Interviewer: The target is a DUF1059 domain-containing protein from unclassified Candidatus Rokubacteria: MADRRRARASLRSCTTRDAARRRGKEDVMGKVEMEKILRCAEVSGSACAFVARGKTLDEILQQAGKHATEVHKLQVTPELVEAVKKAVKEA

The starting binder is an antibody Fv, numbered sequentially along each chain: VH: QVQLVQSGAEVKKPGASVKVSCKASGYTFTKYNMNWVRQAPGQGLEWMGEIYLRIKSTYYDEKFQGRVTMTRDTSISTAYMELSRLRSDDTAVYYCARPGGYKRPEENYWGQGTTVTVSS VL: DIQMTQSPSFLSASVGDRVTITCRASQSVEAVLAWYQQKPEKAPKRLIYKGSSLQSGVPSRFSGSGSGTEFTLTISSLQPEDFATYYCQQSYGYPYTFGQGTKLEIK

Co-folded model of the target and the binder:
Amino acid sequence: MADRRRARASLRSCTTRDAARRRGKEDVMGKVEMEKILRCAEVSGSACAFVARGKTLDEILQQAGKHATEVHKLQVTPELVEAVKKAVKEA
Amino acid sequence: QVQLVQSGAEVKKPGASVKVSCKASGYTFTKYNMNWVRQAPGQGLEWMGEIYLRIKSTYYDEKFQGRVTMTRDTSISTAYMELSRLRSDDTAVYYCARPGGYKRPEENYWGQGTTVTVSS
Amino acid sequence: DIQMTQSPSFLSASVGDRVTITCRASQSVEAVLAWYQQKPEKAPKRLIYKGSSLQSGVPSRFSGSGSGTEFTLTISSLQPEDFATYYCQQSYGYPYTFGQGTKLEIK
């Protein structure tokens, strides 16, 4: 069965070390900069581990669209775009 | 309890279409994908395609492209597979199967199967 | 497409035997490989996921190993209830594909 599908991490558009450094600099009283994140698994229902990170929704949508097309072989549809928008979280 | 309950057996003539349903319960329906797999008598398992229930996107094996349509109705937690222009070699048991998501890779659920017989 | 080839296609063995079934992928599927058991008139039952992870409720005599292009399902001491057909499946890349199956008969 397909429950173990693994998307290749080679399509990551941002480095984990860069993202970790930004998160590690958050102060206790609040965030200097709000990072947006999108987890593919929250949108697709797959076992995919991909995470998009960025400052704006447009950055997230660009990464998500590229990932969906290249890894999942999907077309970018209005339904996909809306699902991404609903699943984006502030970090 | 997660359950996938499929519609009953079908007898069809060549050229007709069949639509098999798979009603899900025991979990959040759109959180997981749904796969369709078939097996002709005495033959191996054949993957037909996958539907992303949250976004309605589908991927079909090339063998079925143009004849298969996978859909869902979220209001009744039911996935569907429709196969058109049936031929005698489409005689098979058709299964829906739900994979585990990212958090639950150990989960794997199958429907009981739906026998479709295509004969003249 | 990633082709999955099982060997042998047919296997006859006695209760208590150690049985090994091999699955080869035409290109790497990393560890995204499952093993299924199917008995007549029944849906397939997954035994192994991620190449070597045993499903809950599956007897410990079943084990899986391998990664990349070659995978093995082993039954360490064959029991009468293990008479079945076994399939490997990759879900690393579309289209997902099954091996052709290995029918295991008990002598």
């Amino acid at each position: 069965m397909a429950d173990r599908r693994r998307a290749r991490a080679s399509l990551r558009s941002c480095t984990t070390r860069d993202a970790a450094r930004r998160r590690g600099k958050e102060d206790v009283m609040g965030k200097v900069e709000m990072e947006k994140i999108l987890r593919c698994a929250e949108v697709s229902g797959s076992a995919c581990a991909f995470v998009a990170r960025g400052k704006t929704l447009d950055e997230i949508l660009q990464q998500a669209g590229k990932h969906a097309t290249e890894v999942h072989k999907l077309q970018v549809t209005p339904e996909l775009v809306e699902a991404v928008k609903k699943a984006v979280k502030e970090a | 309890q997660v359950q996938l309950v499929q519609s009953g057996a079908e007898v069809k003539k060549p050229g007709a279409s069949v639509k098999v349903s798979c009603k899900a319960s025991g979990y959040t329906f759109t959180k997981y994908n749904m796969n369709w797999v078939r097996q002709a008598p005495g033959q191996g398992l054949e993957w037909m395609g996958e539907i992303y229930l949250r976004i309605k996107s589908t991927y079909y094996d090339e063998k079925f492209q143009g004849r298969v349509t996978m859909t869902r109705d979220t209001s009744i937690s039911t996935a569907y597979m429709e196969l058109s222009r049936l031929r005698s070699d489409d005689t098979a048991v058709y299964y829906c199967a739900r994979p585990g998501g990212y958090k639950r890779p150990e989960e794997n659920y199958w429907g009981q199967g739906t026998t479709v017989t295509v004969s003249s | 497409d990633i082709q999955m080839t099982q060997s042998p296609s047919f296997l006859s063995a006695s209760v208590g035997d150690r049985v090994t079934i091999t699955c080869r992928a035409s290109q790497s599927v990393e560890a995204v490989l499952a093993w299924y058991q199917q008995k007549p008139e029944k849906a397939p039952k997954r035994l192994i996921y991620k190449g070597s992870s045993l499903q809950s409720g599956v007897p410990s005599r079943f084990s899986g190993s391998g990664s990349g292009t070659e995978f093995t399902l082993t039954i360490s001491s064959l029991q009468p209830e293990d008479f079945a057909t076994y399939y490997c499946q990759q879900s690393y890349g579309y289209p997902y594909t099954f091996g052709q199956g290995t029918k295991l008969e008990i002598k």

Where do they meet?

Designer: The VH CDR-H2 loop lies against target V43, S44, H72, L74 and L80, with CDR-H3 beside target S46 and A47. VL CDR-L3 reaches target H72 and K73, and both chains touch the target's N-terminal segment. All structures and effects on binding here are computed, not measured, and reflect a prediction model's assessment of the interface.

Interviewer: What does VL Y96M do?

Designer: This CDR-L3 tyrosine rests against target A2 and R5 and hydrogen-bonds to R5. Methionine brings a predicted loss, so the start remains the working design. The variant has no reliable pose, but the missing ring or hydroxyl may be responsible.

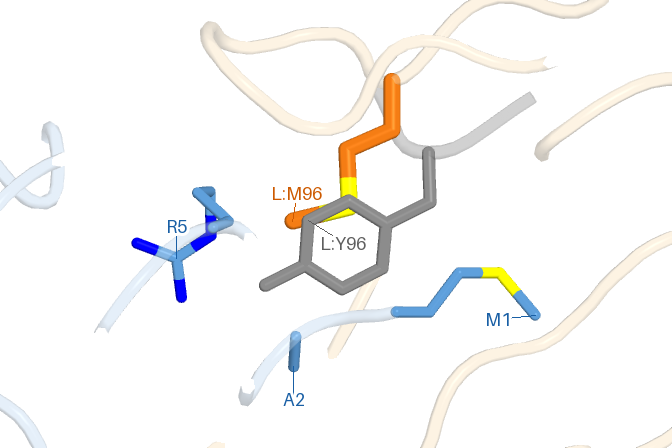
VL Y96M is shown with the old side chain gray, the new one orange, and target M1, A2 and R5 blue. In every panel, a dashed line is a polar contact in that particular model; some don't hold up in repeat predictions, and the text doesn't count them.

Interviewer: And VL Y92N, in the same loop?

Designer: The tyrosine contacts target R8 and hydrogen-bonds to it. This mutation is a predicted gain and enters the working design. Asparagine makes no lasting target contact, but VH K103 gains a salt bridge with target E42, so the benefit may be indirect.

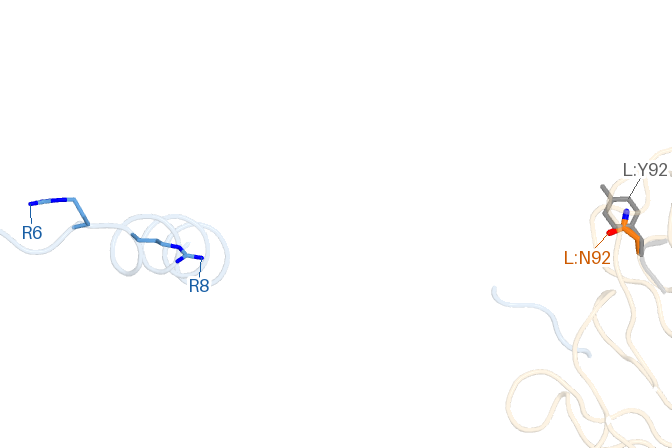
VL Y92N is shown with target R6 and R8.

Interviewer: How does VH N33P fare?

Designer: In CDR-H1, this asparagine sits against target G45 and hydrogen-bonds to its backbone. The predicted loss is large, and asparagine stays. No dependable pose emerges. Proline lacks the side-chain amide and constrains the backbone, and either could spoil the fit to this target loop.

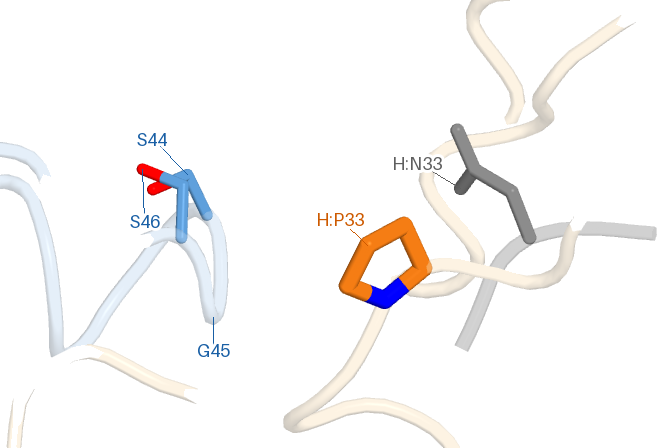
VH N33P appears beside target S44, G45 and S46.

Interviewer: What about VH Y52T?

Designer: This CDR-H2 tyrosine nestles against target S44, H72 and L74, with a hydrogen bond to H72. Threonine gives a large predicted loss and is dropped. Its contacts are uncertain, but it is probably too short to bridge those two stretches of the target.

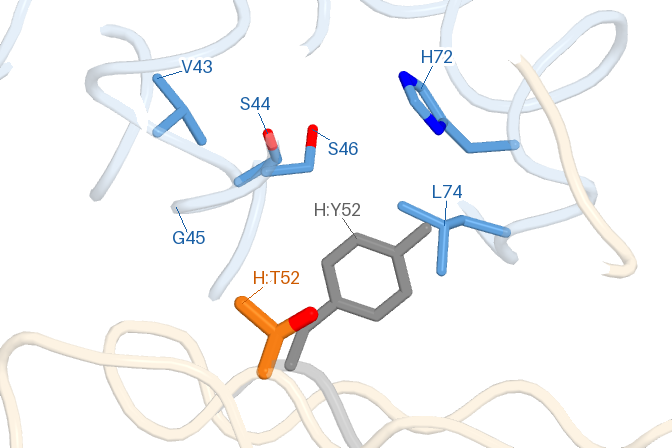
VH Y52T is shown among target residues including S44, H72 and L74.

Interviewer: What happens with VH S57V?

Designer: The serine, also in CDR-H2, touches target L74. A large loss is predicted, so serine remains. The variant cannot be placed with confidence. Although valine might seem a good partner for leucine, its branching could crowd the site or distort the loop.

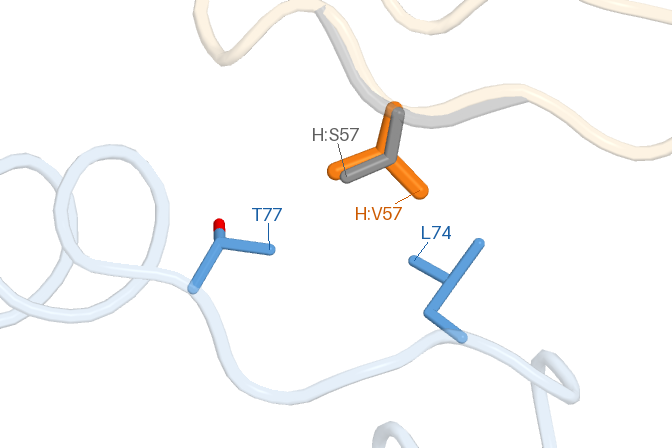
VH S57V is laid onto the earlier design's pose, near target L74 and T77.

Interviewer: And the trial of VH N33S?

Designer: It replaces the asparagine that bonds to the backbone of target G45. The result is a large predicted loss, leaving the working design unchanged. With no trustworthy pose, I can only infer that polarity is not enough, and that asparagine's reach or shape matters.

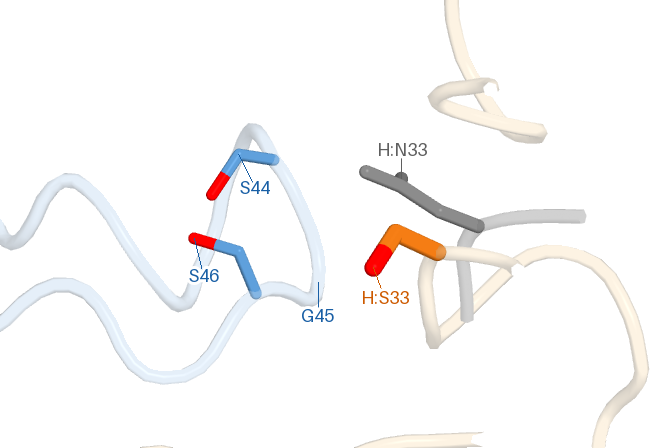
VH N33S is drawn with target S44, G45 and S46.

Interviewer: What does VH L53F change?

Designer: This CDR-H2 leucine has no consistent contact with the target. Phenylalanine produces a large predicted loss and is not kept. There is no clear pose, and the contacts don't explain the result. The ring might disturb the loop's own packing.

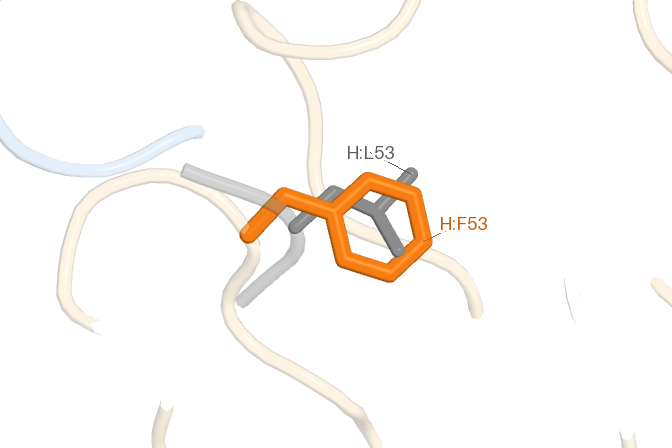
VH L53F is laid onto the earlier design's pose, with no target residue close enough to draw.

Interviewer: How about VL Y94S?

Designer: This CDR-L3 tyrosine leans on target H72 and K73. Serine yields a predicted gain and joins VL Y92N in the working design. The pose shifts, and the serine touches target H72 while its backbone hydrogen-bonds to target K73 and the backbone of V71.

Elsewhere, VH N33 trades its earlier contacts with target G45 for a backbone-to-backbone hydrogen bond. VH G100 forms another with target A47, VH P99 meets target S46, and VH K56 stops packing against target E79. The smaller side chain plausibly lets the main chains approach each other.

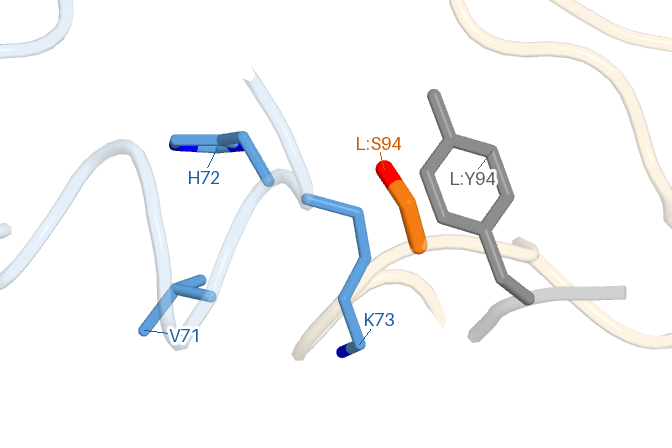
VL Y94S appears with target V71, H72 and K73.

Interviewer: What comes of VH N33F?

Designer: The asparagine now bonds to target G45 through its own backbone. Phenylalanine is set aside after a large predicted loss, with no settled pose. Together with proline and serine, it suggests that asparagine's particular size and polarity suit this close approach.

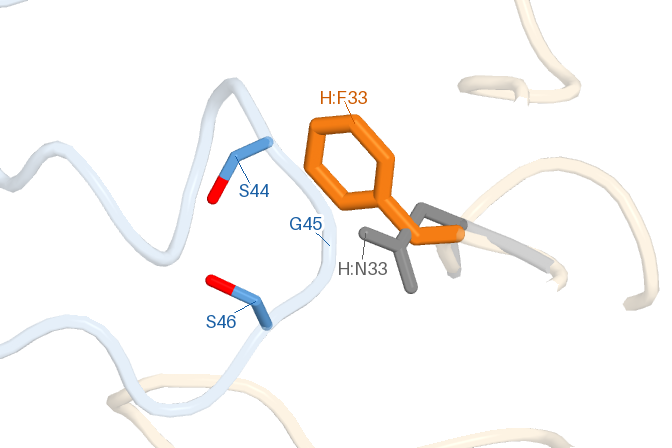
VH N33F is laid onto the earlier design's pose, beside target S44, G45 and S46.

Interviewer: And VH R54I?

Designer: The CDR-H2 arginine hydrogen-bonds to the backbone of target E42 and lies against V43. Isoleucine scores as a predicted gain and is carried forward. It keeps the V43 contact without the hydrogen bond, while VH Y102 gains contact with target E42. A compact hydrophobic side chain probably suits this valine better than a long, charged one.

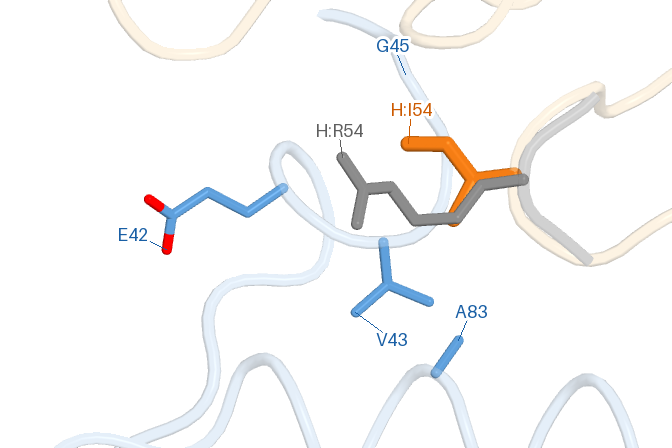
VH R54I is shown near target E42, V43, G45 and A83.

Interviewer: How does VH Y32V turn out?

Designer: This CDR-H1 tyrosine only grazes target G45. The predicted loss is large, so tyrosine stays. Valine grazes G45 too, but VH P99 loses its contact with target S46, and VL Y96 its hydrogen bond to target H72. The ring may support the neighboring binding loops.

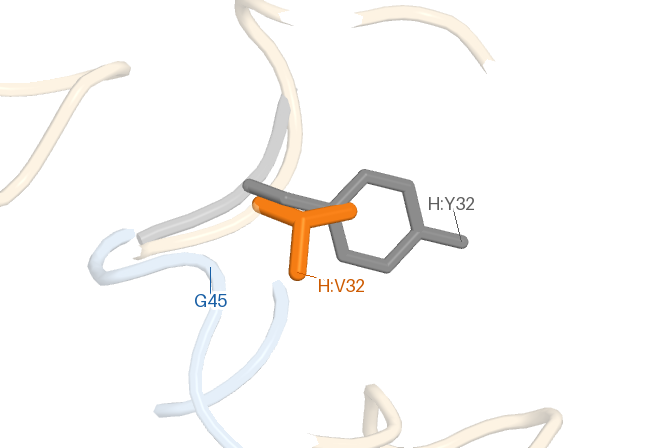
VH Y32V is drawn beside target G45.

Interviewer: What about VH G100F?

Designer: This CDR-H3 glycine shares a backbone hydrogen bond with target A47. Replacing it causes a large predicted loss, and glycine is retained. The pose shifts, and phenylalanine rests on A47 without that bond. Glycine's small size or flexibility likely permits the backbone pairing.

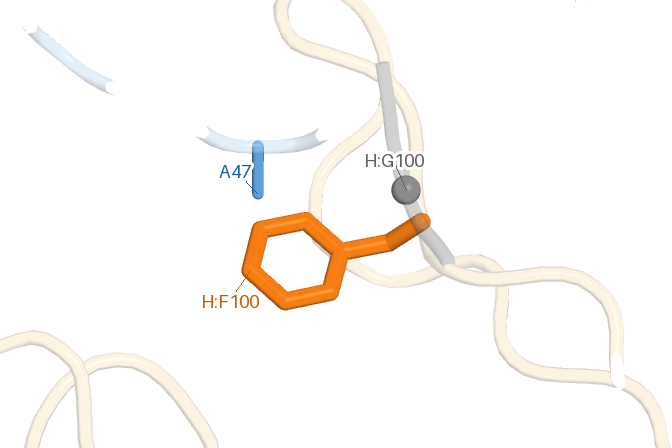
VH G100F appears with target A47.

Interviewer: And VH Y102H, further along that loop?

Designer: The tyrosine lies against target R39 and E42, hydrogen-bonding to R39. Predicted binding is essentially unchanged, and the working design keeps tyrosine. Histidine touches both residues without the hydrogen bond, suggesting that a ring's packing matters more here than the hydroxyl.

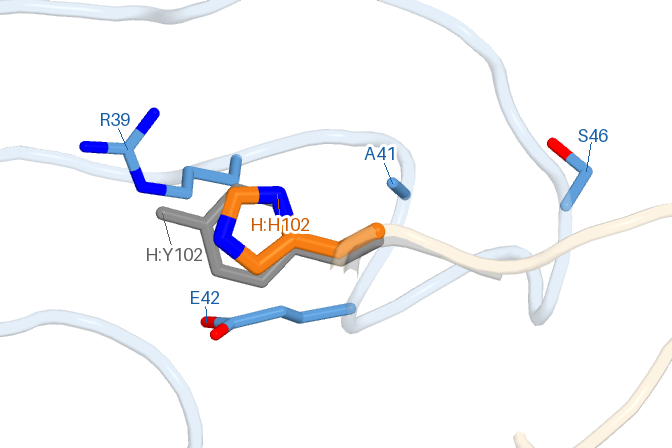
VH Y102H is shown with target R39, A41, E42 and S46.

Interviewer: What does VH Y32E do?

Designer: It replaces the tyrosine that skims target G45. This is a large predicted loss and is not adopted. Glutamate finds no stable target contact. VH N33 now touches target G45 and bonds to the backbone of S44, and VL D1 gains a salt bridge with target K73.

However, VH N33 loses its backbone bond to target G45, VH Y52 its bond to target H72, and VH P99 its contact with target S46. As with valine, removing the ring seems to unsettle the surrounding loops.

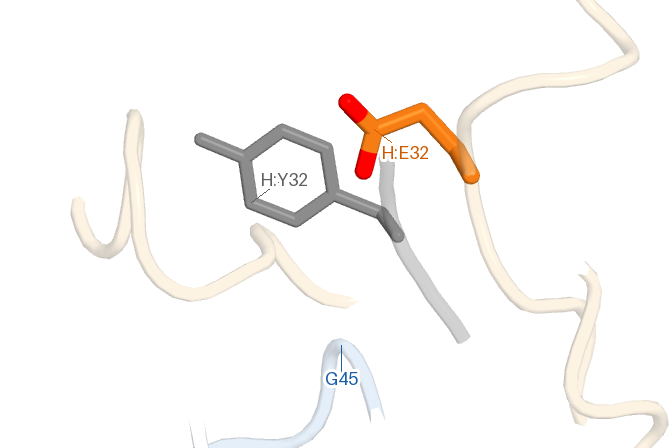
VH Y32E is drawn near target G45.

Interviewer: How about VH T58M?

Designer: This CDR-H2 threonine just brushes target L74. The prediction is about level, so threonine remains. Methionine makes equally marginal contact, which suggests that neither side chain contributes much to the interface.

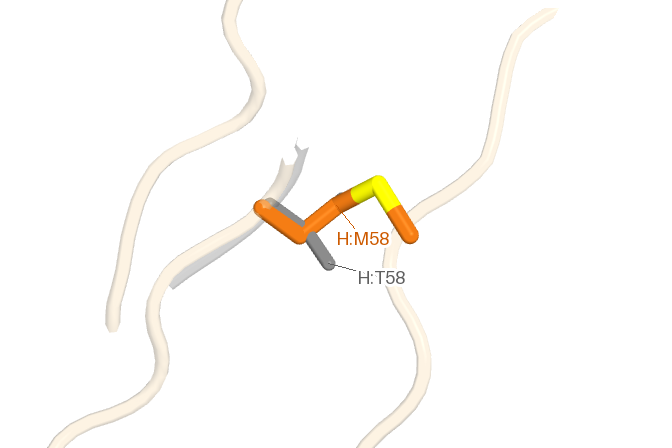
VH T58M is shown with no target residue close enough to draw.

Interviewer: And VH Y52N?

Designer: In the working design, the tyrosine contacts target S44 and L74 and hydrogen-bonds to H72. Asparagine leads to a large predicted loss and is discarded. Its pose is unresolved. Like threonine, it can form hydrogen bonds but probably lacks the necessary reach and packing surface.

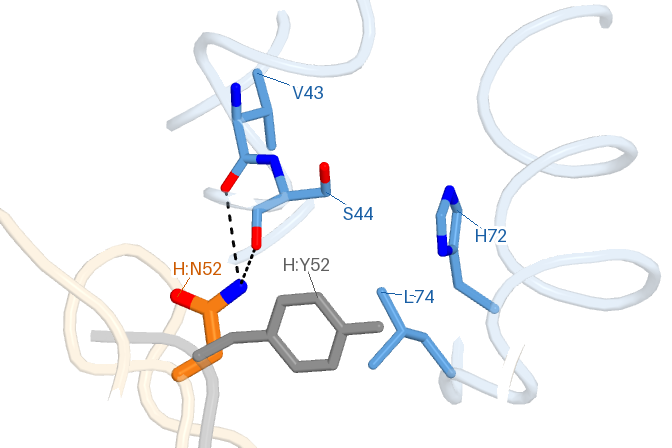
VH Y52N appears among target V43, S44, H72 and L74.

Interviewer: Which variant ranks highest overall?

Designer: The one combining VH R54I with VL Y92N/Y94S, a large predicted gain over the start: VH: QVQLVQSGAEVKKPGASVKVSCKASGYTFTKYNMNWVRQAPGQGLEWMGEIYLIIKSTYYDEKFQGRVTMTRDTSISTAYMELSRLRSDDTAVYYCARPGGYKRPEENYWGQGTTVTVSS VL: DIQMTQSPSFLSASVGDRVTITCRASQSVEAVLAWYQQKPEKAPKRLIYKGSSLQSGVPSRFSGSGSGTEFTLTISSLQPEDFATYYCQQSNGSPYTFGQGTKLEIK

Its confidently modelled interface centers on target R39 to A47, V71 to L74, and L80. The starting contacts with the target's N-terminal segment are absent.

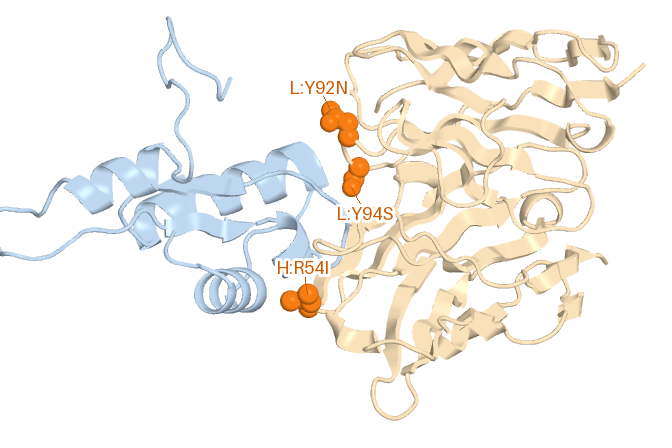
The final complex has the target pale blue, the binder pale orange, and side chains that differ from the start as orange spheres.

Interviewer: What does this target want from a binder?

Designer: The predictions favor close backbone pairing, with asparagine at VH 33 against target G45, glycine at VH 100 against A47, and a small serine at VL 94 against V71. They favor aliphatic side chains at the target's V43 and L80 patch, supplied by VH I54 and I55. Tyrosines at VH 52 and VL 96 hydrogen-bond to target H72, while either tyrosine or histidine at VH 102 covers target R39 and E42. Asparagine is preferred to tyrosine at VL 92, despite making no lasting contact.

They disfavor shortening VH Y52, replacing VH N33, or adding bulk at VH L53, S57 or G100. They also favor keeping the ring of VH Y32, so a residue that hardly touches the target is not necessarily free to change.